# A nanobody against a PEP-CTERM domain protein, mutation by mutation

The target, a PEP-CTERM protein-sorting domain-containing protein from Alphaproteobacteria: MKTILLTAAAVGALAALSAPANAALMACPAAHTADGTSKVFYAGGSAASACQYLDNADPGNVANLGNINAADFFGYSDWTINVDKFDLEPSASSGTWALAGVDFEAYDYMIVFKGGNTNLIAFLLNEEASSGDWNTPLTDPPFDLPGASTAAGVSHFTIVKRYNPETPPPVDVPEPAALALFGLGLMGLGMARRRRHG

The starting binder, a nanobody (VHH) of 118 residues: QVQLVQSGGGLVQAGGSLRLSCAASVRLSDIAIMGWYRQAPGKQRELVADIMGEVAKRYADSGKGRFTISRDNAKNTVYLQMNRLKPEDTAVYYCHARGLANPNDQAWGQGTQVTVSS

The site on the target is built largely from strands, which supply hydrophobic residues such as F86, L88, W97 and F157 and polar ones such as D87, T96, S131 and D133. Loops add A100, V102 and S130. The nanobody addresses the hydrophobic group with its CDR2 and these loops with its CDR3. Residues are numbered sequentially along each chain, without an antibody numbering scheme.

All structures here are computed, so every effect on binding is a prediction and not a measurement. Each candidate carries one mutation and is compared with the incumbent, the best design so far, from which it is made.

## N to L at position 104

With N to L at position 104, in CDR3, the modelled interaction gets much weaker. The binder's N104 forms a hydrogen bond to the backbone of target V102. Leucine still rests against V102, but its side chain has no polar group with which to make that bond. A hydrophobic contact appears to be a poor exchange for an interaction that fixes the direction in which the two loops meet.

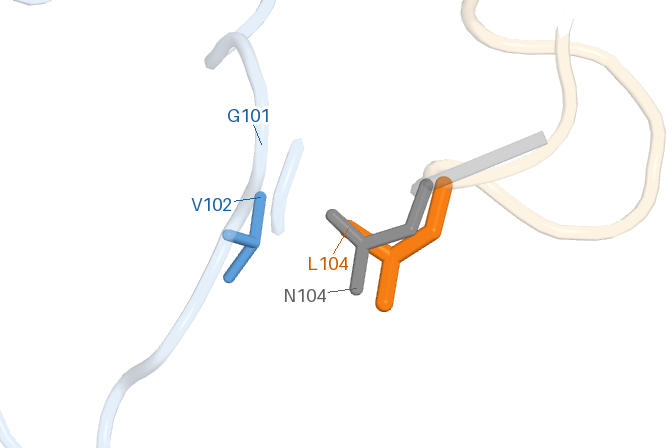
N to L at position 104 beside target G101 and V102, with the old side chain in gray, the new one in orange and target residues in blue, as in all the close-ups. In every panel, a dashed line is a polar contact in that particular model; the text goes by what most predictions agree on, which may be fewer bonds.

## G to D at position 53

Changing G to D at position 53, in CDR2, is predicted to be very damaging. The glycine only grazes target T96, whereas the aspartate forms a hydrogen bond with it. An added bond is evidently no guarantee of a gain. Glycine needs little room and adopts backbone angles that other residues resist, and losing either property may cost more than the bond returns.

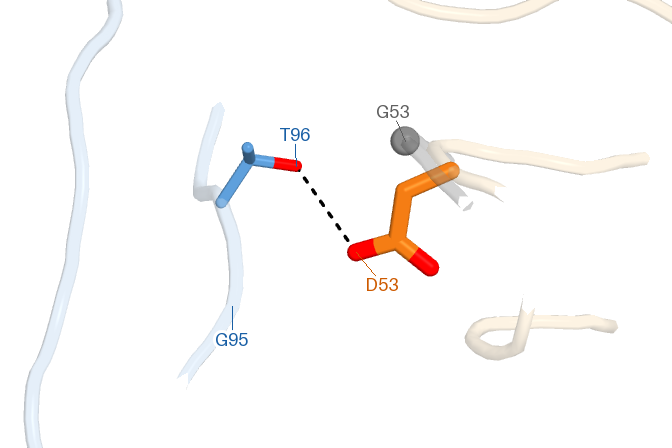
G to D at position 53, shown with target G95 and T96.

## R to K at position 58

R to K at position 58, in CDR2, is predicted to be tolerated, with essentially no change. Both side chains lie against target F86. Each offers a long aliphatic stem and a positive tip, features that suit an aromatic ring, so the guanidinium group of arginine seems dispensable. The incumbent keeps R58.

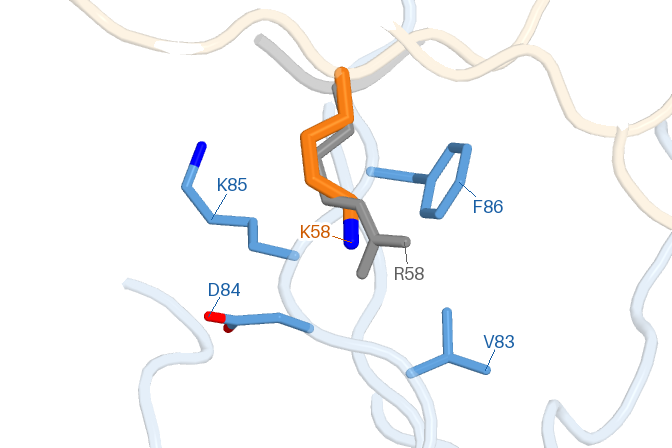
R to K at position 58, shown with target V83, D84, K85 and F86.

## P to L at position 103

The candidate with P to L at position 103, in CDR3, comes out far behind in the prediction. The proline sits against target V102 and S130, while the leucine variant cannot be placed reliably on the target. With no trustworthy new contacts to inspect, the cause is uncertain. Proline may hold the loop in a shape that a larger, more flexible residue does not preserve.

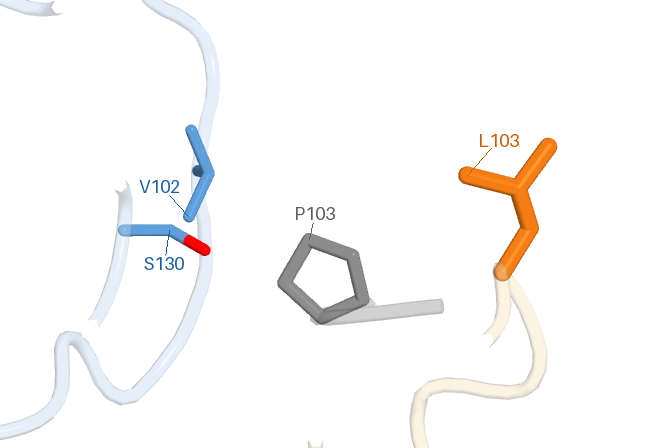
P to L at position 103 near target V102 and S130, with the variant laid onto the incumbent's pose.

## D to I at position 50

Mutating D to I at position 50, in CDR2, gives what is expected to be a much weaker binder. The aspartate touches target F86. Isoleucine might seem a more natural partner for that ring, yet the variant finds no convincing binding arrangement. The original contact does not explain this; the branched side chain may fit badly, or the carboxylate may help organize the nanobody's own surface.

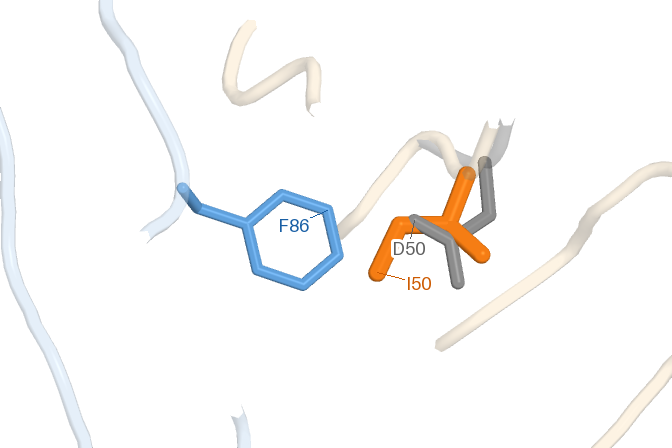
D to I at position 50 near target F86, with the variant laid onto the incumbent's pose.

## G to R at position 53

The modelled interaction weakens sharply with G to R at position 53. Where glycine just brushes target T96, arginine leaves the position of the whole nanobody uncertain. Since acidic and basic replacements both fare badly, size or backbone geometry is a likelier cause than the sign of the charge.

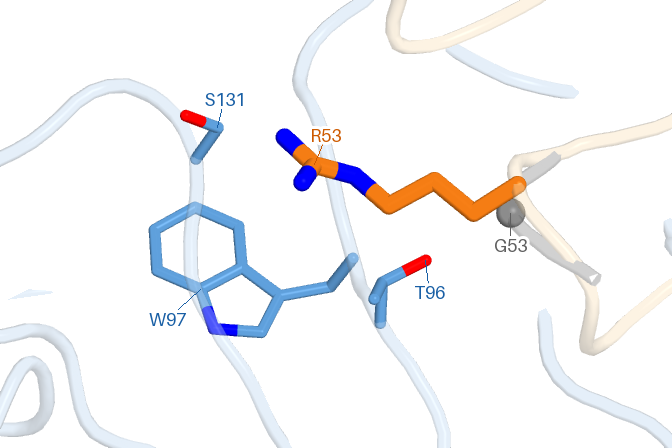
G to R at position 53 near target T96, W97 and S131, with the variant laid onto the incumbent's pose.

## V to I at position 55

V to I at position 55, in CDR2, is predicted to be advantageous. The valine makes only glancing contact with target D87 and L88, while isoleucine settles against L88. It keeps the branched, hydrophobic character of valine and adds one carbon, which plausibly closes a small gap between nonpolar surfaces. This candidate becomes the incumbent, and I55 is carried forward.

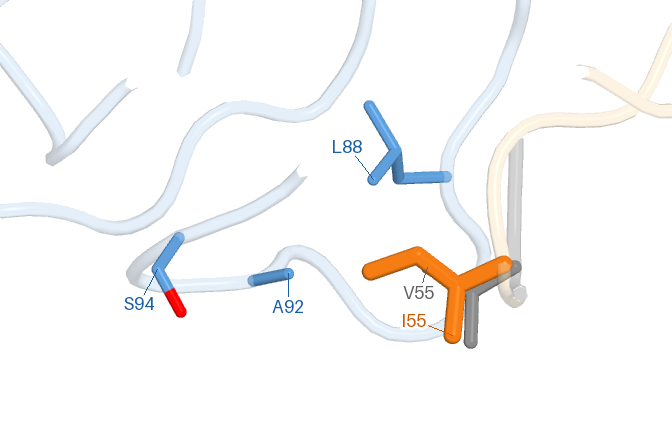
V to I at position 55, shown with target L88, A92 and S94.

## L to R at position 100

With L to R at position 100, in CDR3, the modelled interaction gets stronger. The leucine has no persistent partner on the target. The arginine forms a salt bridge with target D133, and a backbone hydrogen bond links it to target S131.

Elsewhere, binder M52 loses contact with target A98, and binder P103 with target V102. The new polar interactions apparently outweigh these losses, as a long, positive side chain puts an idle position within reach of an acidic group. The new incumbent carries both I55 and R100.

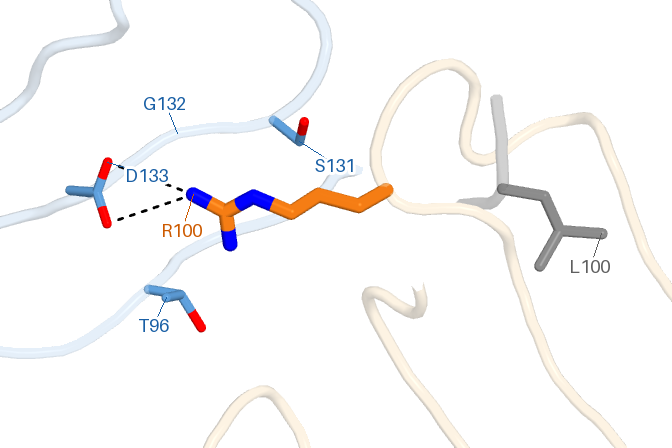
L to R at position 100 near target T96, S131, G132 and D133, with the old binder laid onto the new pose.

## I to L at position 33

I to L at position 33, in CDR1, comes out behind in the prediction. The isoleucine contacts target A98, whereas leucine meets target F86 instead. Binder M52 gains contact with target V83 and A98, and binder R98 gains a hydrogen bond to the backbone of target L99.

Against this, R98 no longer rests on target A100, and binder N104 loses both its contact with target G101 and its hydrogen bond to the V102 backbone. Moving a side-chain branch thus seems enough to disturb CDR3. The loss of that bond echoes the leucine at position 104, although it cannot be singled out as the cause here. I33 stays.

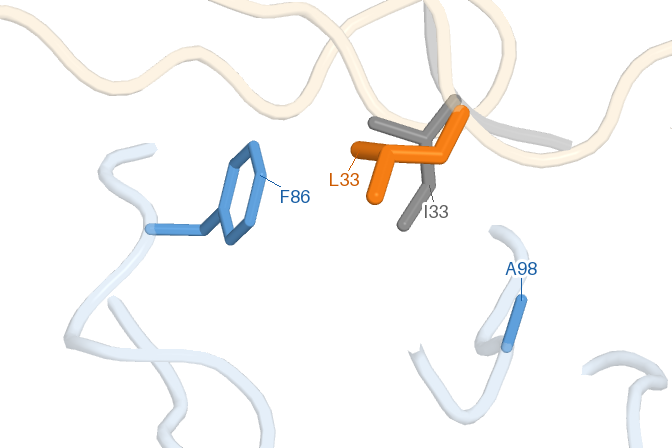
I to L at position 33, shown with target F86 and A98.

## M to V at position 52

The mutation M to V at position 52, in CDR2, is expected to yield a far weaker binder. Methionine nestles against the aromatic target residues F86, W97 and F157, and with valine no dependable complex emerges. A short side chain that branches near the backbone probably cannot reach across these rings as the long, pliable methionine does.

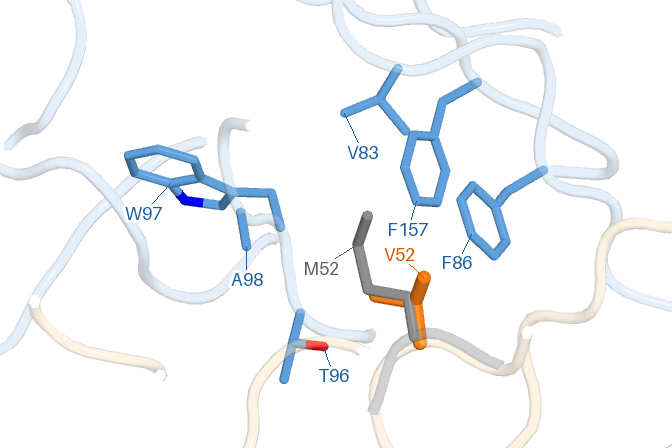
M to V at position 52 near target V83, F86, T96, W97, A98 and F157, with the variant laid onto the incumbent's pose.

## G to Q at position 53

For G to Q at position 53, the predicted effect is severely damaging. In place of glycine's faint contact with target T96, glutamine lies along G95 and T96 and forms a hydrogen bond to the T96 backbone. Binder M52 picks up target A98, and binder R98 gains hydrogen bonds to the backbones of target L99 and S130.

However, binder A56 parts from target F86 and F157, and R98 from target A100. Accommodating the side chain may pull CDR2 away from the aromatic patch. Acidic, basic and neutral replacements all do poorly, which suggests that position 53 needs the small size or backbone freedom of glycine.

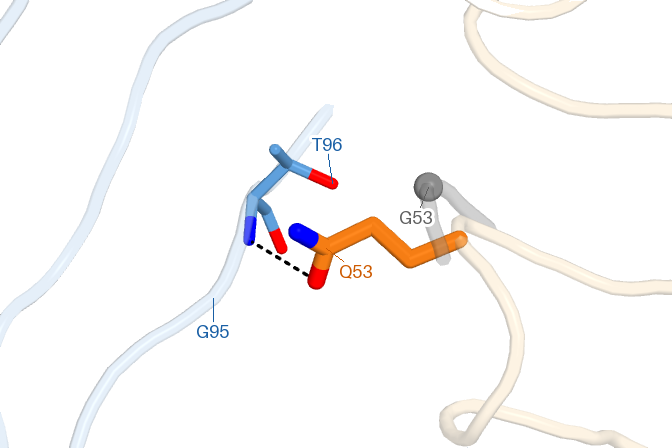
G to Q at position 53, shown with target G95 and T96.

## A to P at position 56

A to P at position 56, in CDR2, falls far behind the incumbent in the prediction. The alanine tucks against target F86, L88 and F157; the proline variant has no well-defined placement. Proline adds bulk and restricts the backbone. Either could upset this close fit, or the backbone hydrogen bonding between neighbouring binder K57 and target D87.

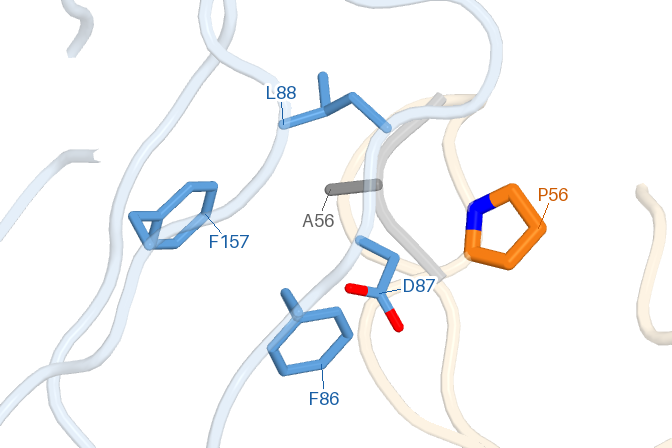
A to P at position 56 near target F86, D87, L88 and F157, with the variant laid onto the incumbent's pose.

## I to R at position 55

After I to R at position 55, the modelled interaction is about as strong as before. The isoleucine's contact with target L88 gives way to a hydrogen bond from arginine to the backbone of target P90. The two interactions seem to be of similar worth, so this position need not be strictly hydrophobic. With no clear gain, the incumbent retains I55.

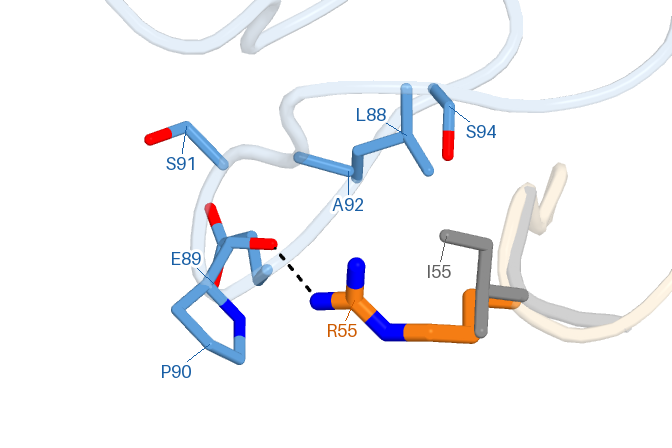
I to R at position 55, shown with target L88, E89, P90, S91, A92 and S94.

## M to F at position 52

Replacing M with F at position 52 is predicted to do heavy damage. Methionine's partners, target F86, W97 and F157, might be thought to welcome another ring, but the modelling cannot settle on a bound arrangement. Taken with the valine result, this suggests that hydrophobicity alone is insufficient and that the space calls for a slender, flexible chain.

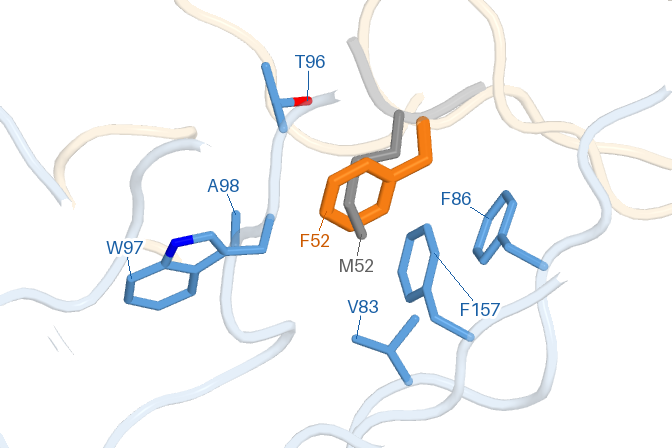
M to F at position 52, shown with target V83, F86, T96, W97, A98 and F157.

## I to E at position 55

The candidate with I to E at position 55 is expected to be a much weaker binder. Instead of lying against target L88, the glutamate contacts A92 and S93, with hydrogen bonds to the S93 side chain and backbone. The whole nanobody shifts. New backbone hydrogen bonds join binder A32 and M52 to target T96, and binder K57 to target E89.

Meanwhile, binder D50 and A56 leave target F86, and M52 leaves target W97. The new polar bonds apparently cannot repay this loss of aromatic contact. Because isoleucine and arginine both serve here, the negative charge is a plausible culprit, particularly near the target's acidic D87 and E89.

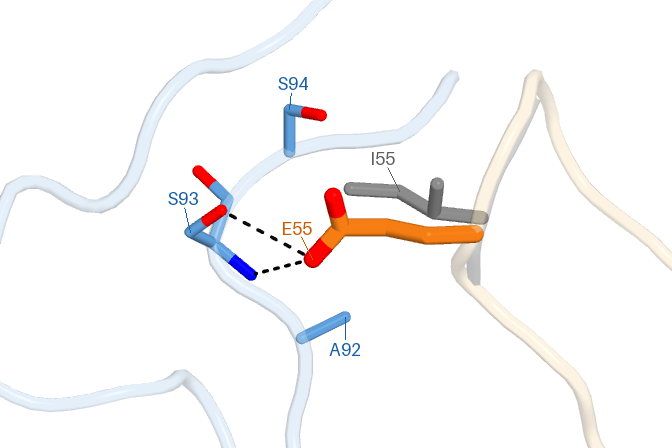
I to E at position 55 near target A92, S93 and S94, with the old binder laid onto the new pose.

## The resulting design

The best design combines V to I at position 55 with L to R at position 100. It comes out far ahead of the start in the prediction, and its interface is modelled with confidence.

Its sequence: QVQLVQSGGGLVQAGGSLRLSCAASVRLSDIAIMGWYRQAPGKQRELVADIMGEIAKRYADSGKGRFTISRDNAKNTVYLQMNRLKPEDTAVYYCHARGRANPNDQAWGQGTQVTVSS

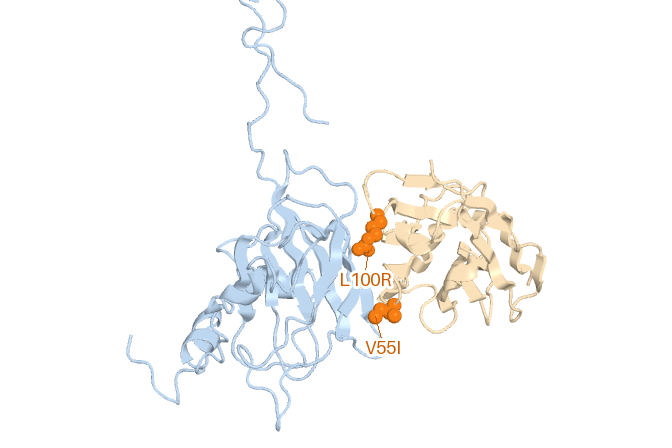
The whole final complex, with the target in pale blue, the binder in pale orange and the side chains that differ from the start as orange spheres.

## What this target wants from a binder

The predictions favor a closely fitted CDR2 over the target's F86, L88, W97 and F157. That means a flexible methionine at binder position 52, glycine at 53, a small alanine at 56 and the original aspartate at 50, with the backbone of K57 paired to target D87. There is more latitude at 58, where arginine or lysine serves, and at 55, where isoleucine improves on valine and arginine does about as well as isoleucine.

In CDR3, they favor arginine at 100 to pair with target D133, proline at 103 against target S130, and asparagine at 104 to bond with the backbone of target V102. In CDR1, isoleucine at 33 is preferred for contact with target A98.

The predictions argue against adding a side chain at 53, a branched or aromatic residue at 52, proline at 56 and a negative charge at 55. They also disfavor the aliphatic replacements tried at 33, 50, 103 and 104. Above all, new hydrogen bonds appear to be a poor bargain when they come at the expense of the fit against the aromatic patch.